# Shaping an antibody Fv against ferredoxin

Ferredoxin target: MANQQFEECIDACAACAVACSYCATECLKESNPENLVKCIQLDLECAAICRSAAEVMSLGSRFSAHFCRICADACHACAQECERHAEMGMEHCRLCAEACRQCARVCEQMATSV

Starting Fv: VH: QVQLQESGPGLVKPSETLSLTCTVSGFSLSKSNLHWVRQAPGKGLEWLGVIYHNGKTKYNTPFTSRLTISVDTSKNQFSLKLSSVTAADTAVYYCARDFTFTISHWGQGTLVTVSS VL: EIVLTQSPDFQSVTPKEKVTITCRASQSVRFILHWYQQKPDQSPKLLIKHANELASGIPSRFSGSGSGTDFTLTINSLEAEDAATYYCQQELRIPLTFGQGTKLEIK

Here is the predicted structure of the unmutated complex.
Amino acid sequence: MANQQFEECIDACAACAVACSYCATECLKESNPENLVKCIQLDLECAAICRSAAEVMSLGSRFSAHFCRICADACHACAQECERHAEMGMEHCRLCAEACRQCARVCEQMATSV
Amino acid sequence: QVQLQESGPGLVKPSETLSLTCTVSGFSLSKSNLHWVRQAPGKGLEWLGVIYHNGKTKYNTPFTSRLTISVDTSKNQFSLKLSSVTAADTAVYYCARDFTFTISHWGQGTLVTVSS
Amino acid sequence: EIVLTQSPDFQSVTPKEKVTITCRASQSVRFILHWYQQKPDQSPKLLIKHANELASGIPSRFSGSGSGTDFTLTINSLEAEDAATYYCQQELRIPLTFGQGTKLEIK
């Protein structure tokens, strides 16, 4: 098992990518999707970055730490936007924000090991 | 509206078990992470532990042998049990809801005094 | 465990002044640091999440900054209602920890 130290981070990134993709699709179904354009854009960006990060870390790449950092930053931005809408009751945004905050936290724990 | 309300005895004798219940409304317990935090009179905030929506718990190190946090979704309640209490456990106890991994909503707190 | 040390412990302030409270972490928490306000005989209230994100319903005179180990809560033009104790709290690692608190009083 080449990547056990990154296993939790890989799982969090994969889950986050799925949650963000789902959130983007559900945002389009809302009655005023024009109010969600920023959320949808960040969802799609975060999903792409998280998918790449999960794959790169699974390969045991020397770039794993860099992707961890980029993924954490993307997840932070996505969560911040989705939380605005989650506070207004949009469950898909809450699920996405929660996945993103967990992913960012796990990636930061890897980067700041003590 | 999200609401949390602590309840339980205000006085507990040393060496006994402190038992508190938090009754919630306005959100689903099965989708929430729930915390207990306490504050000794005139002192700062001390995190006790969390129960995650998947049922797993994490406790602050000094309490791992004495603390149990549990959930009863059928009653919209979660609870704290702290065994073998001493005067050092006298505090205001807060239950709190975690929203997207940030403690965002707090109950009003209940004072528990440990005294003979 | 990550220790958070706030400065100052106490400050007496005049309305309309700019107030700065600092929080130093014993090890990096990157950006996973929150600020709470607690008025006398009340529960804590979330002010700032993740270092610099204003919580819902919080007046814009409150702001947060910093990352890593050094964080600042700023109140631009203090109001009388801001007299309270302020706590920082980290969430990067279990156990969750709070700073010792900074009490603000109005002159």
């Amino acid at each position: 098992m080449a990547n056990q130290q990154f296993e939790e981070c890989i799982d969090a990134c994969a889950a986050c990518a799925v949650a963000c993709s789902y959130c983007a699709t559900e945002c389009l179904k809302e009655s005023n999707p024009e109010n969600l354009v920023k959320c949808i854009q960040l969802d799609l960006e975060c999903a792409a970055i998280c998918r790449s990060a999960a794959e790169v870390m699974s390969l045991g790449s020397r770039f794993s730490a860099h992707f961890c950092r980029i993924c954490a930053d993307a997840c932070h931005a996505c969560a911040q936007e989705c939380e605005r809408h989650a506070e207004m009751g949009m469950e898909h945004c809450r699920l996405c924000a929660e996945a993103c905050r967990q992913c960012a936290r796990v990636c930061e724990q890897m980067a700041t090991s003590v | 509206q999200v609401q949390l309300q602590e309840s339980g005895p205000g006085l507990v004798k040393p060496s006994e078990t402190l038992s508190l219940t938090c009754t919630v409304s306005g959100f689903s317990l099965s989708k929430s992470n729930l915390h207990w935090v306490r504050q000794a009179p005139g002192k700062g905030l001390e995190w006790l532990g969390v129960i995650y929506h998947n049922g797993k718990t994490k406790y602050n190190t000094p309490f791992t042998s004495r603390l149990t946090i549990s959930v009863d979704t059928s009653k919209n309640q979660f609870s704290l049990k702290l065994s073998s209490v001493t005067a050092a456990d006298t505090a205001v106890y807060y239950c709190a809801r975690d929203f997207t991994f940030t403690i965002s909503h707090w109950g009003q707190g209940t004072l528990v005094t440990v005294s003979s | 465990e990550i220790v958070l040390t706030q400065s100052p412990d106490f400050q007496s302030v005049t309305p309309k002044e700019k107030v700065t409270i600092t929080c130093r972490a014993s090890q990096s928490v990157r950006f996973i640091l929150h600020w709470y306000q607690q008025k006398p005989d009340q529960s804590p209230k979330l002010l700032i999440k993740h270092a610099n994100e204003l919580a819902s319903g919080i007046p814009s005179r409150f702001s947060g900054s910093g990352s890593g180990t050094d964080f600042t809560l700023t109140i631009n033009s203090l109001e009388a209602e801001d007299a309270a104790t302020y706590y920082c709290q980290q969430e990067l690692r279990i156990p969750l920890t709070f700073g010792q608190g900074t009490k603000l009083e109005i002159k």

The site is a largely helical surface of the target, rich in glutamate and arginine. The heavy chain covers the region around target Glu83, Arg94 and Glu98, while the light chain reaches target His76, Glu108 and Gln109. Both meet target Arg101 and Arg105. Residues are numbered sequentially along each chain, without an antibody numbering scheme.

Every structure here is a model, and every verdict on binding is a prediction drawn from it, not a measurement. Each mutant is built on the running best, initially the starting Fv, and compared with it.

## The third loops and heavy-chain CDR-H1

Heavy-chain K31R+T100V changes two loops at once. In CDR-H1, Lys31 forms a salt bridge with target Glu91. In CDR-H3, Thr100 hydrogen-bonds to target Glu83 and rests against Glu83, Ala97 and Glu98. Computed binding goes down sharply, and the model cannot place the mutant reliably. Valine has threonine's shape without its hydroxyl, so a lost hydrogen bond is a plausible cause, but either replacement could be responsible.

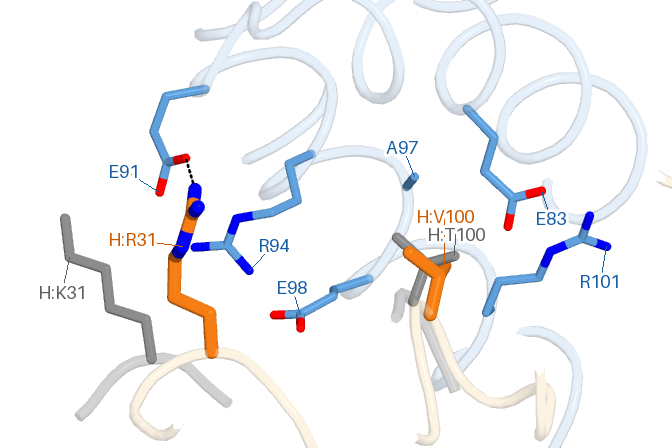
Heavy-chain K31R+T100V near target Glu83, Glu91 and Glu98, with old side chains gray, new ones orange and target residues blue. The close-ups each come from a single predicted structure, whose polar contacts are dashed; the discussion ignores those that don't recur across predictions.

Light-chain L92P alters a CDR-L3 leucine that lies against target Glu108 and Gln109 and makes a backbone hydrogen bond to the latter. The calculation strongly disfavors it. No dependable binding geometry emerges, perhaps because proline, which restricts the backbone and lacks an amide hydrogen, distorts the loop.

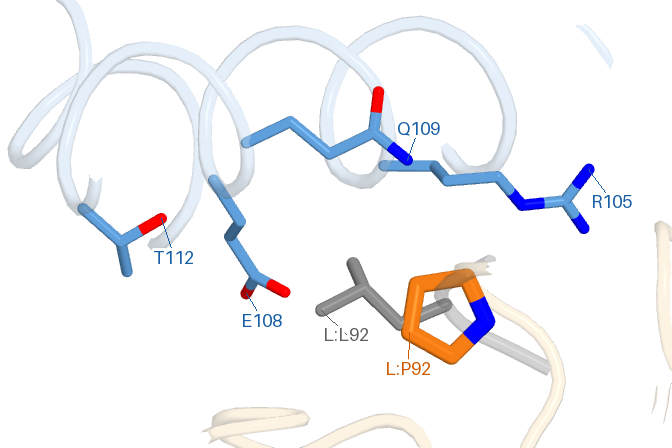
Light-chain L92P beside target Arg105, Glu108, Gln109 and Thr112.

Heavy-chain T100N+F101L replaces the threonine bonded to target Glu83 along with its neighbor Phe101, which touches target Glu98, Arg101, Gln102 and Arg105. This mutant is expected to be a much weaker binder. Its position on the target is uncertain, and this result alone cannot separate the two replacements.

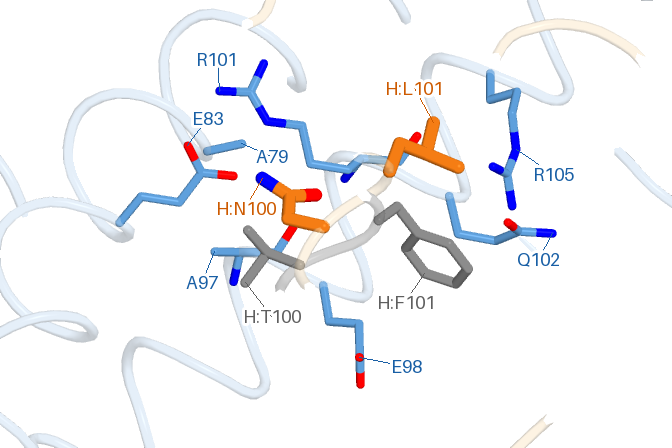
Heavy-chain T100N+F101L, overlaid on the earlier design's pose, near target Glu83, Glu98 and Arg101.

Heavy-chain T100K puts a positive charge where threonine meets target Glu83, Ala97 and Glu98. It is predicted to be very harmful, and the starting Fv remains the running best. The model offers no trustworthy contacts, but lysine may simply be too long for this spot, however attractive the nearby acids.

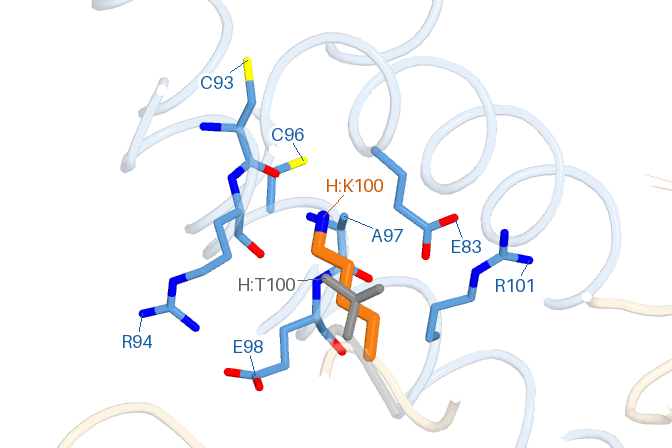
Heavy-chain T100K, overlaid on the earlier design's pose, among target Glu83, Arg94, Ala97 and Glu98.

Heavy-chain F101L, by itself, removes the ring lying across target Glu98, Arg101, Gln102 and Arg105. Computed binding goes up, and the mutant becomes the running best. Leucine keeps these partners except Arg105, while light-chain Phe31 loses touch with target Glu108. A smaller aliphatic group may fit more easily among these long side chains. The result also points to T100N as the likely liability in the earlier pair.

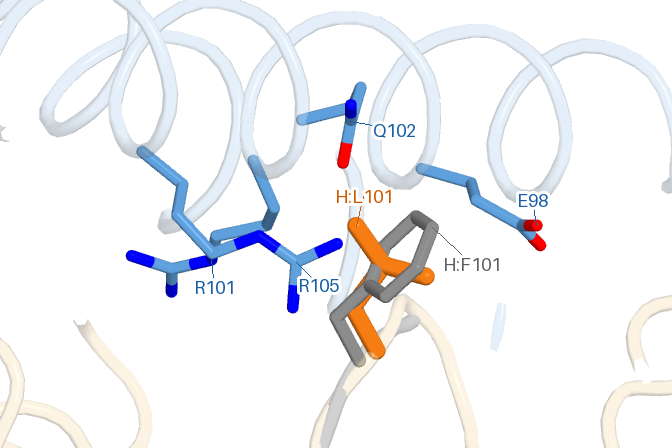
Heavy-chain F101L against target Glu98, Arg101, Gln102 and Arg105.

Light-chain L92F+R93P changes adjacent CDR-L3 residues. Leu92 contacts target Glu108 and Gln109, and Arg93 hydrogen-bonds to target Thr112 and the backbone of target Gln109. The pair is heavily disfavored by the calculation, which settles on no clear complex. The bulkier ring, the missing arginine or the proline's rigidity could each contribute.

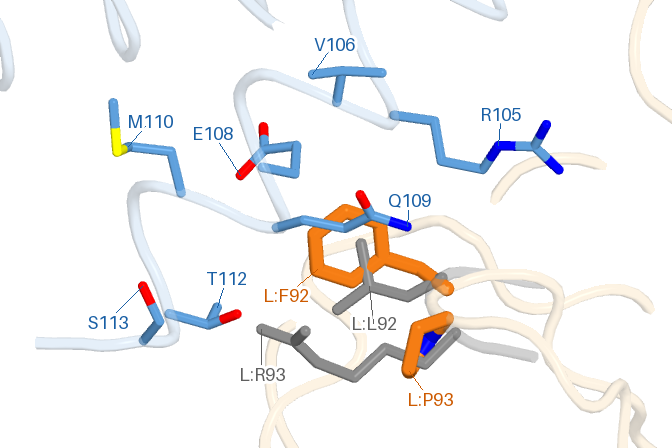
Light-chain L92F+R93P, overlaid on the earlier design's pose, near target Glu108, Gln109 and Thr112.

## CDR-H1, CDR-L1 and CDR-L2

Heavy-chain K31Q neutralizes a lysine that, in the running best, only grazes target Glu91 and Arg94. Computed binding falls steeply. The mutant has no well-defined placement, and such faint contacts do not explain so large a loss, though longer-range attraction to the target's acids may matter.

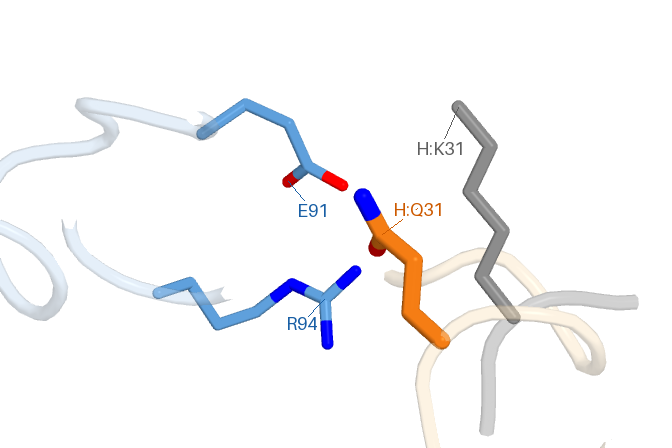
Heavy-chain K31Q, overlaid on the earlier design's pose, beside target Glu91 and Arg94.

Heavy-chain S32Y + light-chain I32W adds an aromatic residue to the first loop of each chain. The serine has no stable target contact, and the isoleucine touches target Arg105 and Glu108. The mutant is expected to be a much stronger binder and takes over as the running best.

Heavy-chain Tyr32 lies against target Arg94 and hydrogen-bonds to it. Light-chain Trp32 spreads over target His76, Arg101, Ala104 and Arg105 and hydrogen-bonds to target Glu108. Elsewhere, heavy-chain His53 gains a hydrogen bond to target Glu98. Broad rings with polar groups probably suit this surface because they can both cover arginine side chains and bond to charged groups. Neither replacement can be credited alone.

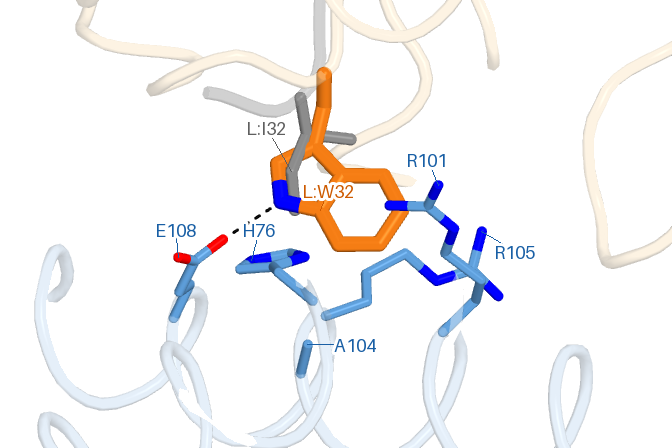
Light-chain I32W among target His76, Arg101, Ala104, Arg105 and Glu108.

Light-chain S56R lengthens a CDR-L2 residue that just brushes target Glu87. It is predicted to be harmless but no improvement, and is not carried forward. The arginine hydrogen-bonds to the backbone of target Glu87, while light-chain Phe31 loses contact with target His76. A bond at the rim, where water competes, may be worth little.

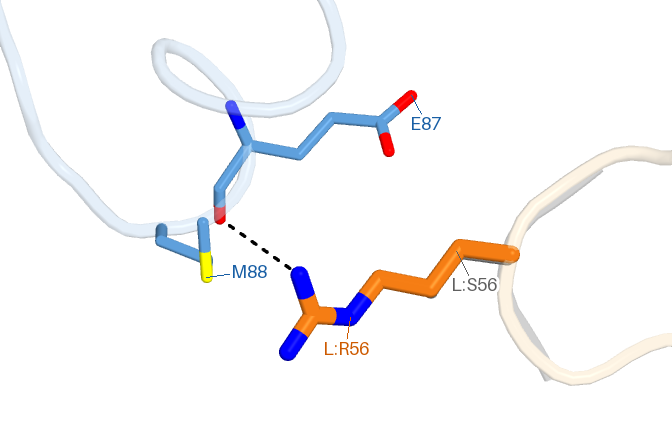
Light-chain S56R beside target Glu87 and Met88.

## CDR-H3 around target Glu98

Heavy-chain L101Y places a ring where leucine touches target Glu98, Arg101 and Gln102. The calculation disfavors it, so leucine stays. Tyrosine no longer meets target Arg101. Despite some gains elsewhere, heavy-chain Tyr32 and light-chain Trp32 lose their hydrogen bonds to the target. As with phenylalanine, an aromatic ring seems to fit less comfortably than leucine.

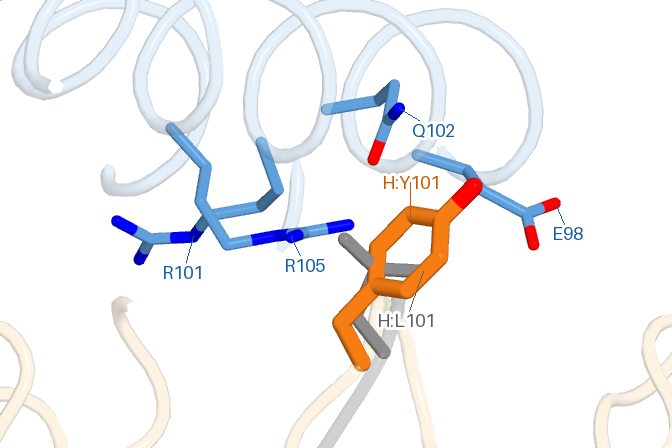
Heavy-chain L101Y near target Glu98, Arg101, Gln102 and Arg105.

Heavy-chain T100G removes the side chain that bonds to target Glu83 and sits against target Ala97 and Glu98. Computed binding drops a long way. Glycine makes only glancing contact, and new interactions elsewhere do not compensate. Taken with valine, asparagine and lysine, this suggests that the position needs both threonine's compact, branched shape and its hydroxyl.

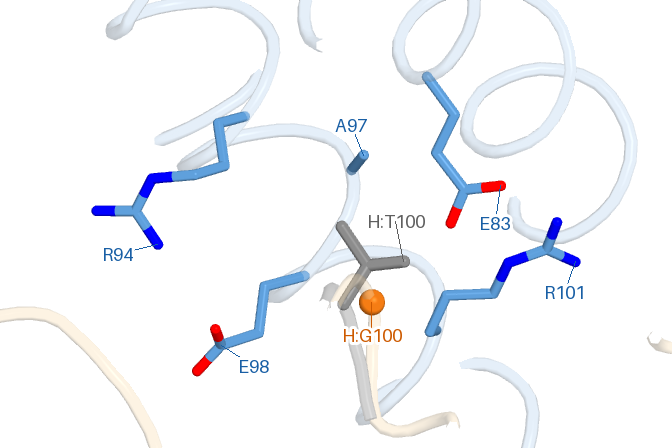
Heavy-chain T100G near target Glu83, Ala97, Glu98 and Arg101.

Heavy-chain D98P replaces an aspartate that sits close to a like charge, target Glu98. The replacement is predicted to be severely harmful, and the bound arrangement becomes uncertain. Any relief of repulsion is probably outweighed by a change in the shape of CDR-H3.

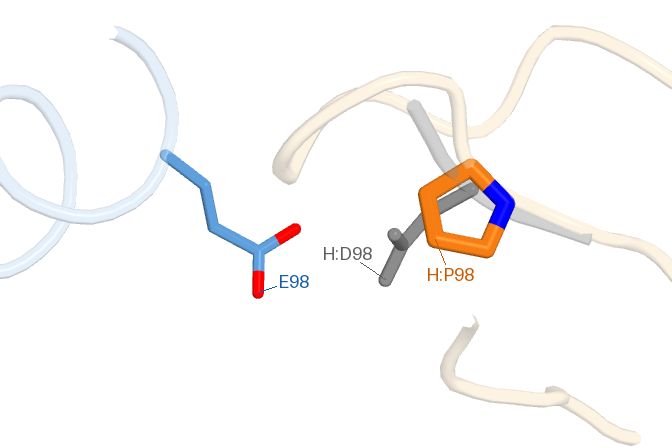
Heavy-chain D98P, overlaid on the earlier design's pose, beside target Glu98.

## CDR-L1 and the other contact loops

Heavy-chain K31S + light-chain R30Y removes two positive charges. The lysine now makes a backbone hydrogen bond to target Arg94, and the arginine forms salt bridges with target Asp73 and Glu108. A far weaker binder is expected. The Fv docks differently, with the serine skimming target Gln102 and Arg105 and the tyrosine against target Tyr22. One or both charges may help orient the antibody.

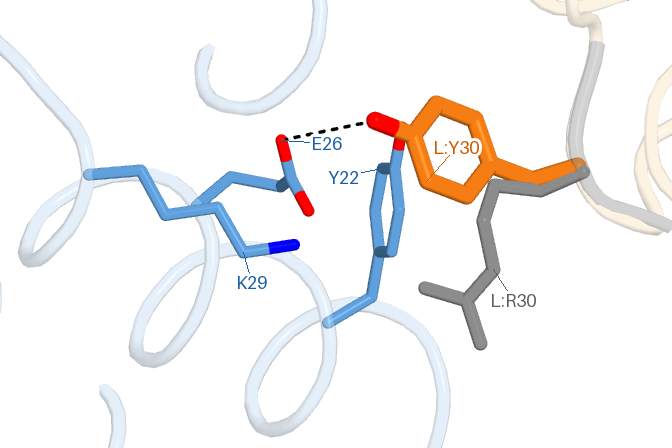
Light-chain R30Y, with the old binder overlaid on the new pose, near target Tyr22, Glu26 and Lys29.

Heavy-chain F99H + light-chain W32Y exchanges two rings for smaller ones. The phenylalanine covers target Ala86, Glu87 and Arg94, while the tryptophan spans the patch from target His76 to Glu108. Computed binding goes down, and neither replacement is kept. Histidine retains only target Arg94. Tyrosine hydrogen-bonds to target His76 and touches target Arg101, but gives up the rest of the patch. Reduced coverage at either position is a likely cause.

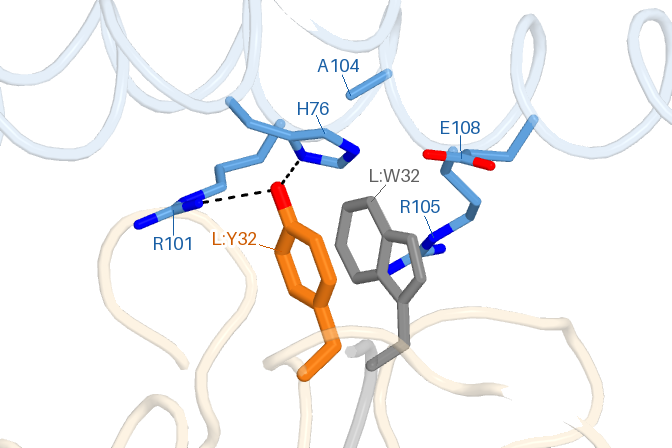
Light-chain W32Y among target His76, Arg101, Ala104, Arg105 and Glu108.

Light-chain F31Y+E91Q alters Phe31, which touches target His76 and Glu108, and the CDR-L3 glutamate that holds target Arg105 through a salt bridge and a backbone hydrogen bond. The calculation disfavors this mutant by a wide margin and yields no reliable structure for the complex. Losing the charge pair is a reasonable suspect, although the added hydroxyl cannot be excluded.

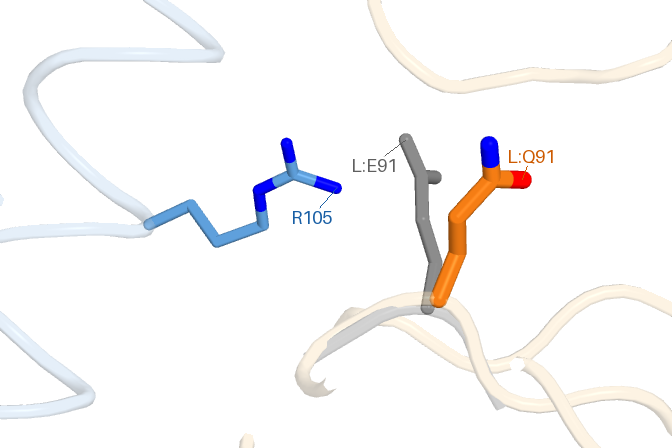
Light-chain E91Q, overlaid on the earlier design's pose, beside target Arg105.

Light-chain F31N puts a small amide in place of the ring resting on target His76 and Glu108. It is predicted to be helpful and joins the running best. Asparagine stays against target His76 and adds a hydrogen bond to it, although light-chain Trp32 loses target Ala104 and light-chain His50 loses its hydrogen bond to target Arg101. A compact polar partner may suit the target histidine better than a large ring.

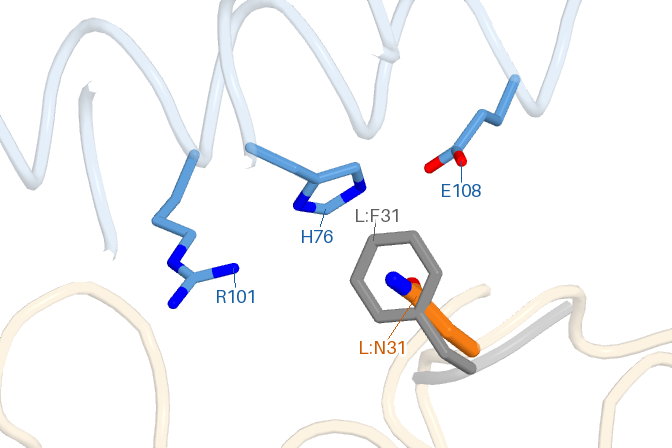
Light-chain F31N near target His76, Arg101 and Glu108.

## The whole interface

The best design overall carries heavy-chain S32Y+F101L and light-chain F31N+I32W. It is expected to be a much stronger binder than the starting Fv, and its interface is modeled with confidence.

Final Fv: VH: QVQLQESGPGLVKPSETLSLTCTVSGFSLSKYNLHWVRQAPGKGLEWLGVIYHNGKTKYNTPFTSRLTISVDTSKNQFSLKLSSVTAADTAVYYCARDFTLTISHWGQGTLVTVSS VL: EIVLTQSPDFQSVTPKEKVTITCRASQSVRNWLHWYQQKPDQSPKLLIKHANELASGIPSRFSGSGSGTDFTLTINSLEAEDAATYYCQQELRIPLTFGQGTKLEIK

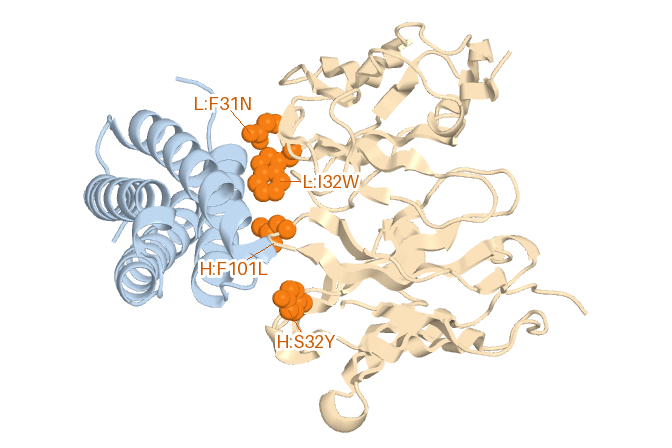
The final complex, with the target pale blue, the binder pale orange and side chains that differ from the start as orange spheres.

Against this target, the predictions favor hydrogen-bonding aromatic residues over the arginines: heavy-chain Tyr32 on target Arg94 and light-chain Trp32 on target Arg101 and Arg105, supported as a pair. Other positions prefer smaller side chains. These are heavy-chain Thr100 with its hydroxyl at target Glu83, aliphatic heavy-chain Leu101 beside target Glu98 and Gln102, and polar light-chain Asn31 at target His76.

The predictions also favor keeping heavy-chain Lys31 and light-chain Leu92 and, on the evidence of paired replacements only, heavy-chain Phe99 and light-chain Arg30, Glu91 and Arg93. They argue against proline at the tested positions in either third loop, rings at heavy-chain position 101, and replacing heavy-chain Thr100, even with a charge that looks complementary to the target.